The starting design was an 82-residue helical minibinder, modelled with its first helix lying against the target, a YbaK/aminoacyl-tRNA synthetase-associated domain-containing protein. Every structure and outcome here was computed, not measured.

Target sequence: MEDSLKHWLTDHNIHYVLHTHPAVFTVPEAKIHCGHIPGTHCKNLFLKNKKTEQLYLVTIPHEKRLDLNQFRRMIGAPKIRFAEPEVLAEVLGITPGAVSPIGLVNDTSNRVFFIIDEIVWNAEEVCCHPNINTETLQIPKADFHKLIKSTRTTLEIKNLPYLEPANHEN

Starting design: GGAQRARDYERLWYLLAMALLNGDQDIAFEIIDDAMRANPRLRRLLAGRYRRWRRLPPGERRRKLQELIRELQDMERAAAAQ

The predicted pose of the binder on its target:
């Protein structure tokens, strides 16, 4: 991870175990290279309301598939789409493949609403990329909560809507 | 120019990759539809495929979308070299 992020974590007394691995871009690759790391592994969706420009980071368990249509209805925003890669770079300072809640450290203007599934929020440990997809931080619940609260992001903890598992379809 | 076309291809393949990462093909087709409305070059490239692929079984649709992502990545690299 970059030195500025490492200093930020230290300054806020965030405890973690650092794991280094080959670059991961997909859930199957993450399972191969990161599956031995204890804790709840996550999938992170960076979304934008195309009408209002409001940004959302949505964090769910890695094995789940967010039902985006039901999500739109839940929050009353039918124009939500995946945010473009330029917006990801501008707001979170990260590239595709490294999206995680830790990227909220870079959202100094608090443009992003953070929405997290209660399963991940209540997990004993959470696994997050520290803005690079060759590293994973294993973070205890209390430290993860402190991390998110220290970013001053707007936080919503929800029971999120999911699609059926892909294994039950052709 | 070349740089703008490369950005247009990158945006599309990135967004499609995110939809497939979430395993949501309906959103992938929504992304294609939005891209075609915004960009005549992409409309010419994709309109026939969009119509044919919607009628395919989910497994075949996923393969076609993955092939499209690779094609767009190749087109991005070619356009960036211009």
């Amino acid at each position: 991870m970059e030195d500025s992020l490492k200093h930020w974590l230290t300054d806020h007394n965030i405890h973690y175990v650092l794991h280094t691995h080959p670059a991961v871009f997909t859930v199957p690759e993450a399972k191969i290279h990161c599956g031995h790391i204890p804790g709840t592994h996550c999938k992170n969706l960076f979304l934008k309301n195309k009408k209002t420009e409001q940004l959302y980071l949505v964090t769910i368990p890695h094995e789940k598939r967010l039902d985006l249509n039901q999500f739109r209805r839940m929050i009353g925003a039918p124009k939500i789409r995946f945010a473009e890669p330029e917006v990801l770079a501008e707001v979170l300072g990260i590239t595709p493949g490294a999206v995680s809640p830790i990227g909220l450290v870079n959202d100094t203007s608090n443009r992003v609403f953070f929405i997290i599934d209660e399963i991940v929020w209540n997990a004993e440990e959470v696994c997050c990329h520290p803005n690079i997809n060759t590293e994973t931080l294993q973070i205890p619940k209390a430290d993860f909560h402190k991390l998110i609260k220290s970013t001053r992001t707007t936080l919503e903890i929800k029971n999120l809507p999911y699609l059926e598992p892909a294994n039950h379809e052709n | 120019g070349g740089a703008q076309r490369a950005r247009d291809y990158e945006r599309l393949w990135y967004l499609l990759a995110m939809a497939l990462l979430n395993g949501d093909q309906d959103i992938a087709f929504e992304i294609i539809d939005d891209a075609m409305r915004a960009n005549p070059r992409l409309r010419r490239l994709l309109a026939g495929r969009y119509r044919r692929w919607r009628r395919l079984p989910p497994g075949e649709r996923r393969r076609k979308l993955q092939e499209l992502i690779r094609e767009l990545q190749d087109m991005e690299r070619a356009a960036a070299a211009q």

Along helix 1, the binder's Arg11 formed a salt bridge with target Glu86, Tyr14 rested on target Pro85 and Pro96, and Leu21 and Asn22 contributed hydrogen bonds. Binder Leu15 and Met18, joined by Ile27 from helix 2, gathered around the target's Phe82.

The first mutant combined Gly23Asp, Arg41Gly and Gln66Asp. Gly23, in the loop after helix 1, hydrogen-bonded through its backbone to target Arg65, while the other two had no lasting contact. Assuming these swaps, the complex was predicted to be more stable, and the mutant became the incumbent, the best design so far. Asp23 kept the backbone bond, leaned on Arg65 and hydrogen-bonded to target His168, although binder Asp24 slipped off target Leu163. An acid beside an arginine plausibly helped, but no swap was tested alone.

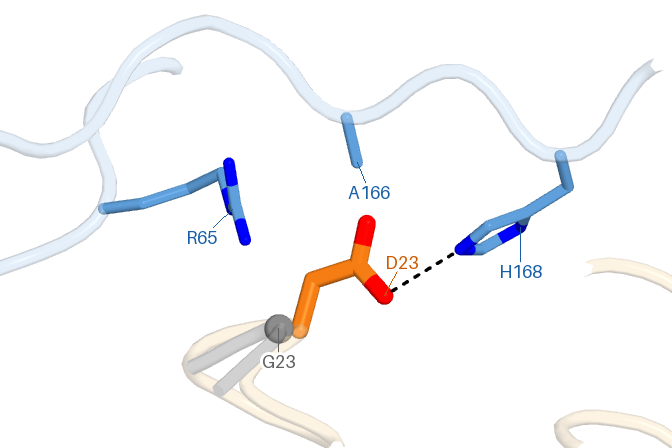
Gly23Asp near target Arg65, Ala166 and His168, with the old residue gray, the new one orange and the target's residues blue. The close-ups each come from a single predicted structure, whose polar contacts are dashed; the text follows the consensus of the predictions, so the two can differ.

Next came Leu21Glu, Pro58Lys and Gly59Ala. Leu21's backbone had bonded to target Lys43, while Pro58 and Gly59, on helix 4, grazed the target's tail around His168. These swaps likely made a poorer binder than the incumbent. Glu21 now met target Val27 and bonded to its backbone, Lys58 sat near target Arg65, and binder Asp23 lost its bond to His168. Repulsion between the lysine and arginine may have contributed.

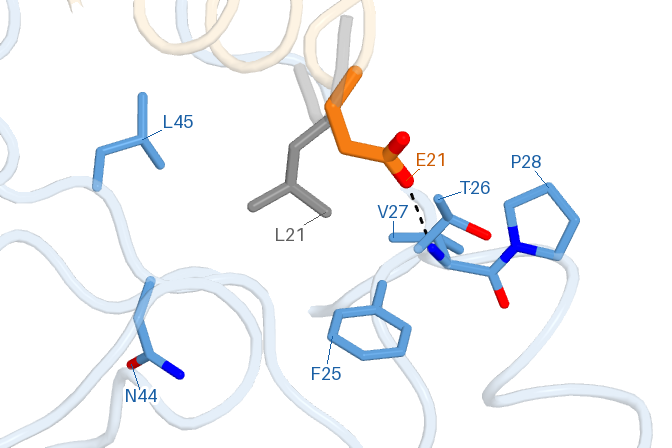
Leu21Glu among target Phe25, Val27, Asn44 and Leu45.

The Glu10Asp, Asn22Ser and Arg62Lys mutant was also built from the incumbent. Asn22 had nestled against target Leu45, Arg65 and Leu66, bonding to the Leu66 backbone; Arg62 touched target His168, and Glu10 had no steady partner. The mutant was predicted to be by far the weaker binder and could not be placed reliably. Serine may be too short to do asparagine's job.

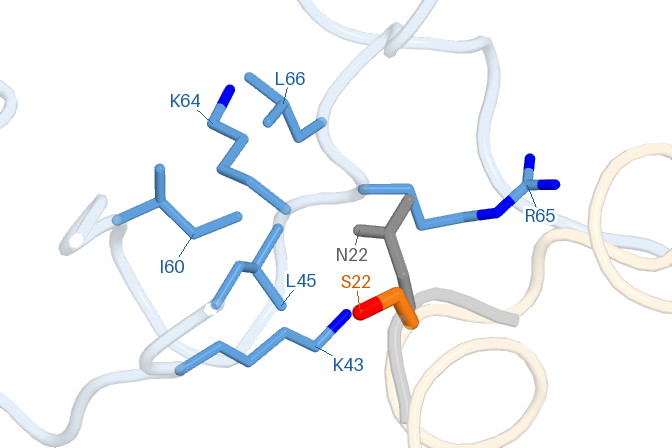
Asn22Ser, overlaid on the earlier design's pose, with target Leu45, Arg65 and Leu66.

Leu15Asn, Asp24Gln and Gln25Ala changed a leucine resting on target Phe82 and two residues at the turn into helix 2 that only brushed the target. Once they were made, the modelled interaction was badly undermined. No trustworthy pose emerged, but a polar amide would probably be a poor substitute for leucine against an aromatic ring.

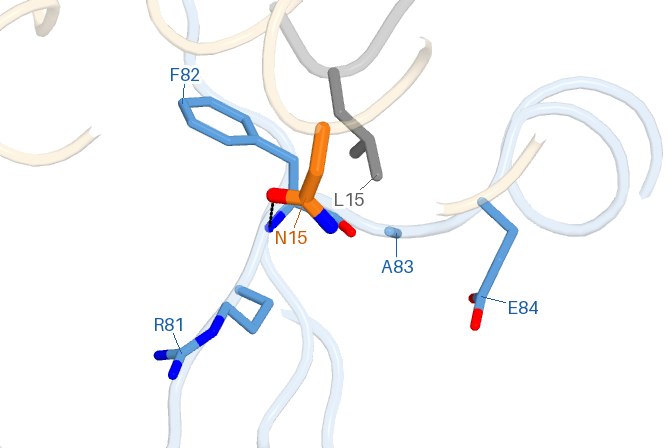
Leu15Asn beside target Arg81, Phe82, Ala83 and Glu84.

Leu21Glu returned with Glu10Gln and Arg61Gln. Of the old residues, only Leu21 held a steady contact, its backbone bond to target Lys43. Predicted binding worsened. Glu21 kept that bond this time and neither glutamine engaged the target, so the contacts left the loss unexplained. Still, both Glu21 mutants fell behind, suggesting that this spot prefers leucine to a charged side chain.

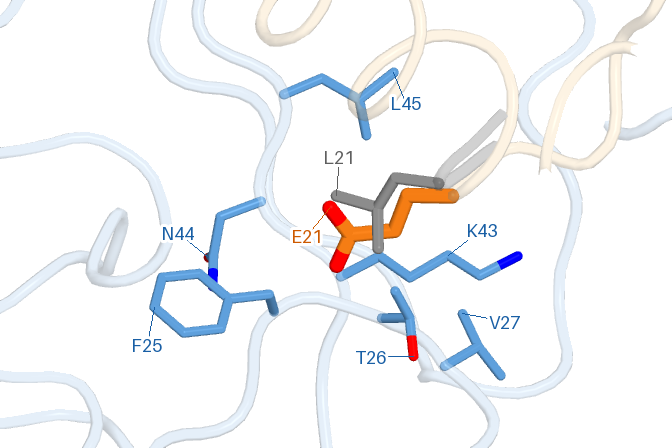
Leu21Glu with target Val27, Lys43, Asn44 and Leu45.

Met18Lys and Ala19Leu altered neighbors on helix 1, where the methionine lay against target Phe82 and the alanine just reached it. With both in place, the binder was computed to underperform the incumbent by a wide margin, and its position was uncertain. Burying a charge or crowding the ring could each have been responsible.

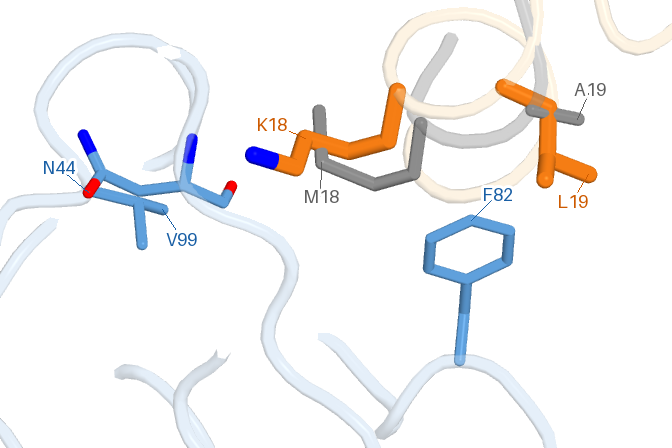
Met18Lys and Ala19Leu, overlaid on the earlier design's pose, near target Asn44, Phe82 and Val99.

Another mutant carried Arg7Gln, Tyr14Leu and Leu15Val. Arg7 had no regular contact, Tyr14 spanned target Pro85, Leu88 and Pro96, and Leu15 covered target Phe82. Given these swaps, the complex was expected to be much less stable. Leu14 kept the prolines but missed Leu88, and Val15 touched Pro85 instead of Phe82. The smaller side chains apparently left this nonpolar surface poorly covered.

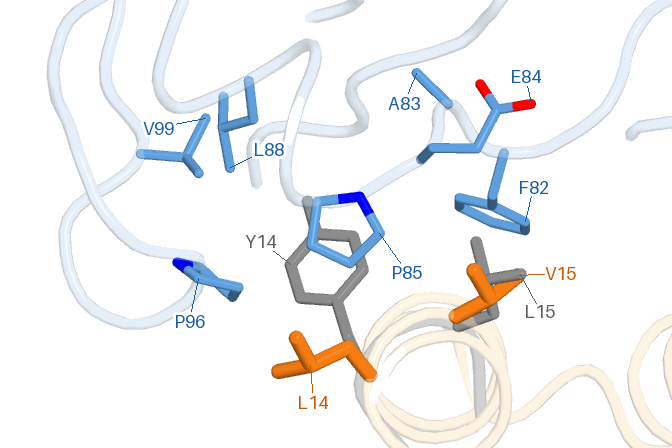
Tyr14Leu and Leu15Val with target Phe82, Pro85, Leu88 and Pro96.

Leu21Phe and Pro57Ile replaced the leucine bonded to target Lys43 and a loop proline that skimmed target Asn170. The prediction was a far poorer binder than the incumbent, with no dependable pose. A rigid ring may not fit where leucine did, though losing the proline could also have loosened the loop.

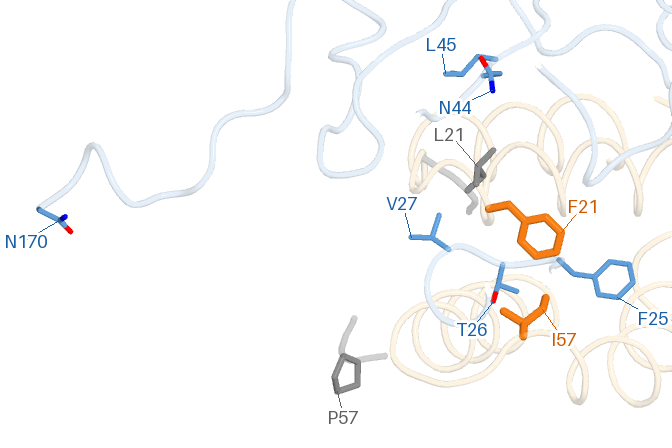
Leu21Phe and Pro57Ile with target Phe25, Val27, Leu45 and Asn170.

The Trp13Ser, Tyr14Lys and Ile27Met mutant was built next. Trp13 had touched target Pro96, Tyr14 the patch around it, and Ile27 target Leu68 and Phe82. It was modelled as much the weaker binder, and no clear placement was found. Stripping both aromatic rings probably removed important packing, though the methionine's share was unknown.

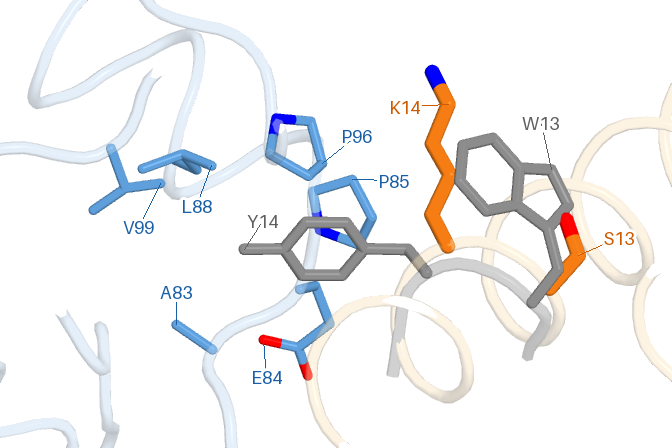
Tyr14Lys and Trp13Ser near target Pro85, Leu88, Pro96 and Val99.

Tyr14Phe and Pro58Ile revisited the tyrosine on that proline patch and the binder proline grazing the target's tail. Once they were made, the predicted interaction was roughly preserved, and the incumbent stayed. Phe14 retained tyrosine's partners and added target Glu84, while Ile58 settled against target His168. The ring at position 14 seemed to matter more than its hydroxyl.

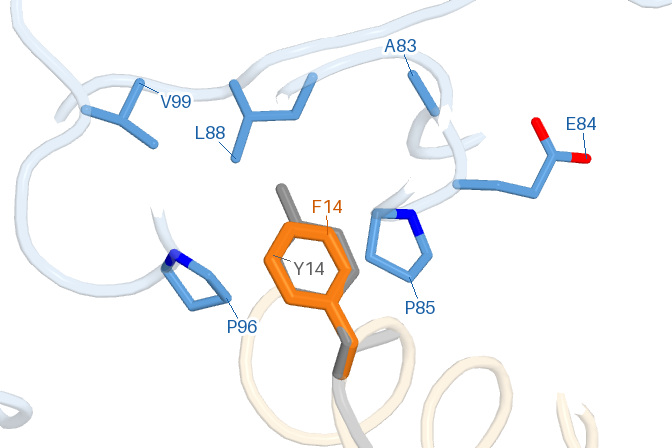
Tyr14Phe with target Glu84, Pro85, Leu88 and Pro96.

Met18Gln came with Arg70Lys. Met18 had rested on target Phe82, whereas Arg70, on helix 4, made no lasting contact. Computed binding improved, and this became the incumbent. Gln18 still lay against Phe82 but also hydrogen-bonded to the backbone of target Asn44 and Phe46, and binder Asn22 gained a backbone bond to target Arg65. Lys70 remained unengaged, making glutamine the likelier cause: it has about methionine's reach, with a neutral tip that can both donate and accept hydrogen bonds.

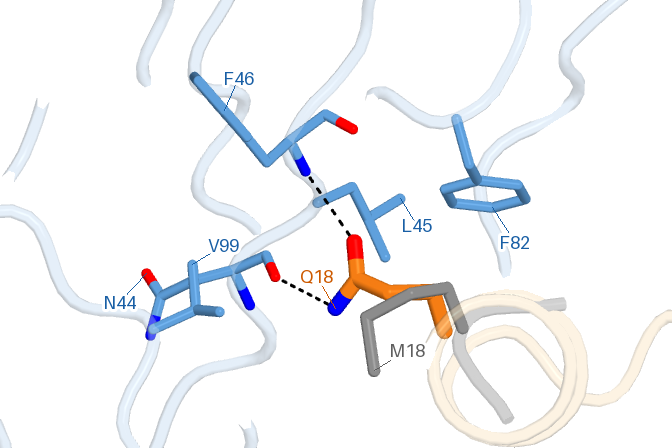
Met18Gln among target Asn44, Phe46 and Phe82.

Glu10Gln and Ala17Ser followed, both on helix 1. Glu10 by now touched target Pro96, while Ala17 had no steady partner. With the pair in place, the binder was predicted to outperform the incumbent, and replaced it. Gln10 stayed on Pro96, Ser17 brushed target Phe25, and binder Gln73 came to rest on that same ring. The added packing may have helped, but neither swap could be credited alone.

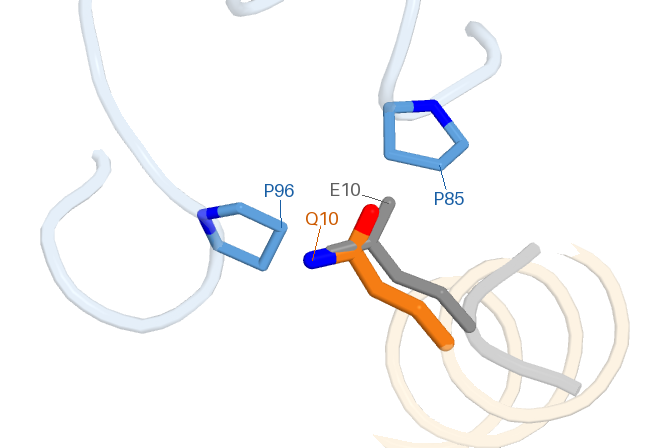
Glu10Gln beside target Pro85 and Pro96.

Asn22Gly and Ile27Val changed the asparagine bonded to target Arg65 and Leu66 and the isoleucine on target Phe82. Assuming both swaps, the modelled complex was far less stable. Val27 still reached Phe82, but Gly22 kept only the backbone bond to Arg65. As with serine earlier, losing asparagine's packing and its bond to Leu66 looked costly.

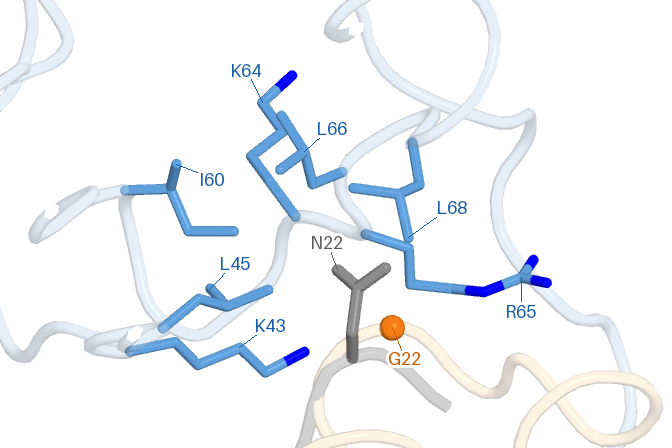
Asn22Gly with target Leu45, Arg65 and Leu66.

Ile27Val appeared again with Arg11Lys and Pro57Asn. Arg11 had formed salt bridges with target Glu84 and Glu86, Ile27 met target Phe82, and Pro57 had no regular contact. The result was likely a poorer binder than the incumbent. Lys11 touched only target Pro85, Val27 stayed on Phe82, and Asn57 grazed target Asn170. Arginine's broad charged group may span the glutamates better than lysine's amine.

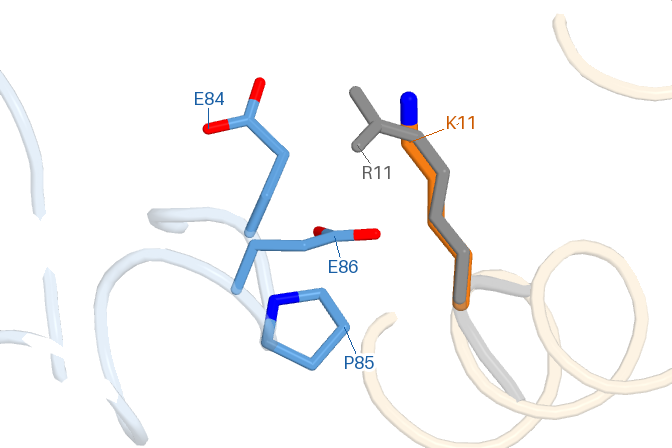
Arg11Lys near target Glu84, Pro85 and Glu86.

The Gln10Arg, Ile27Val and Arg62Lys mutant was built from the same incumbent, changing residues that lay on target Pro96, Phe82 and His168, respectively. It was the weaker binder in the prediction. Arg10 paired with target Glu86 and Val27 kept Phe82, but Lys62 let go. Binder Arg11 lost its bridge to target Glu84, and Trp13 and Tyr14 lost target Phe25 and Val99, respectively. The new salt bridge may have come at its neighbors' expense.

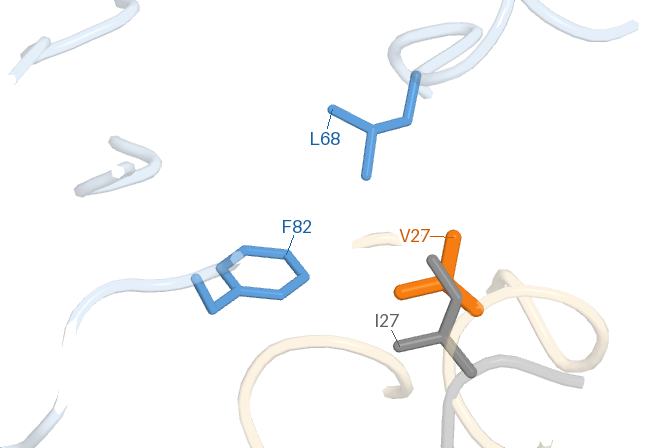
Ile27Val beside target Leu68 and Phe82.

Pro57Val and Gly59Ala sat around the start of helix 4, where the proline had no steady contact and the glycine skimmed target His168. Once they were made, the computed interaction was severely undermined, leaving no reliable pose. Such slight contacts could not explain this; proline and glycine may instead shape the binder's own turn.

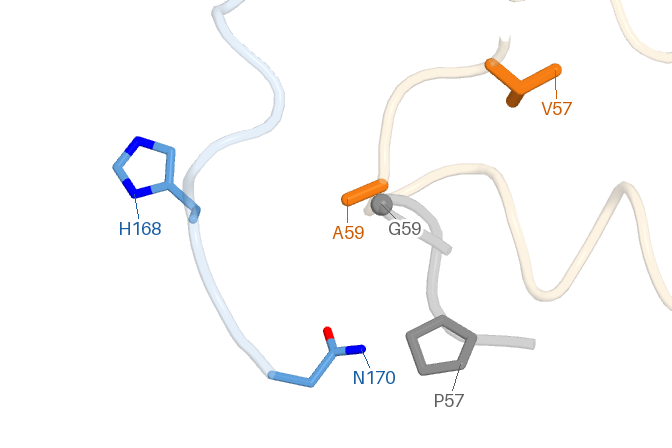
Gly59Ala and Pro57Val near target His168 and Asn170.

The best design overall therefore carried Gly23Asp, Arg41Gly, Gln66Asp, Met18Gln, Arg70Lys, Glu10Gln and Ala17Ser. It was predicted to bind far better than the start, with a confidently modelled interface.

Final design: GGAQRARDYQRLWYLLSQALLNDDQDIAFEIIDDAMRANPGLRRLLAGRYRRWRRLPPGERRRKLDELIKELQDMERAAAAQ

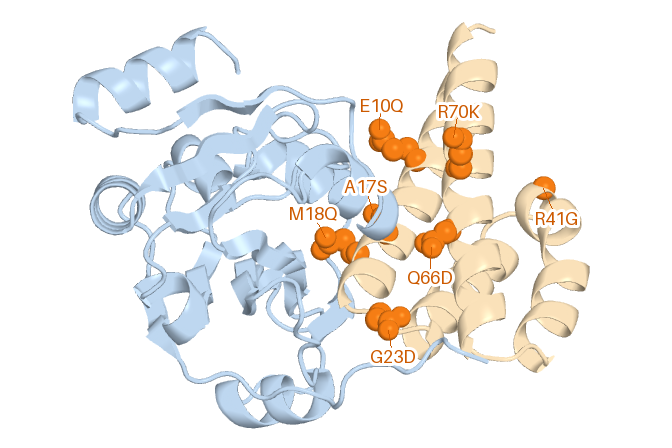
The final complex, with the target pale blue, the binder pale orange and side chains that differ from the start as orange spheres.

Against this target, the predictions favored an interface carried by the binder's first helix. They preferred arginine at 11 for target Glu84 and Glu86, aromatic rings at 13 and 14 around target Pro96, and leucine at 15 and isoleucine at 27 against target Phe82. Neutral amides at 18 and 22 reached the target's backbone, supported by leucine at 21 and aspartate at 23, the latter beside target Arg65. Glutamine at 10 and serine at 17 were favored as a pair.

The predictions disfavored mutants with shorter side chains at 15, 22 or 27, no ring at 14, lysine at 11 or 18, glutamate or phenylalanine at 21, or replacements for binder Pro57 and Gly59. Since swaps always came in groups, each of these preferences remains an inference.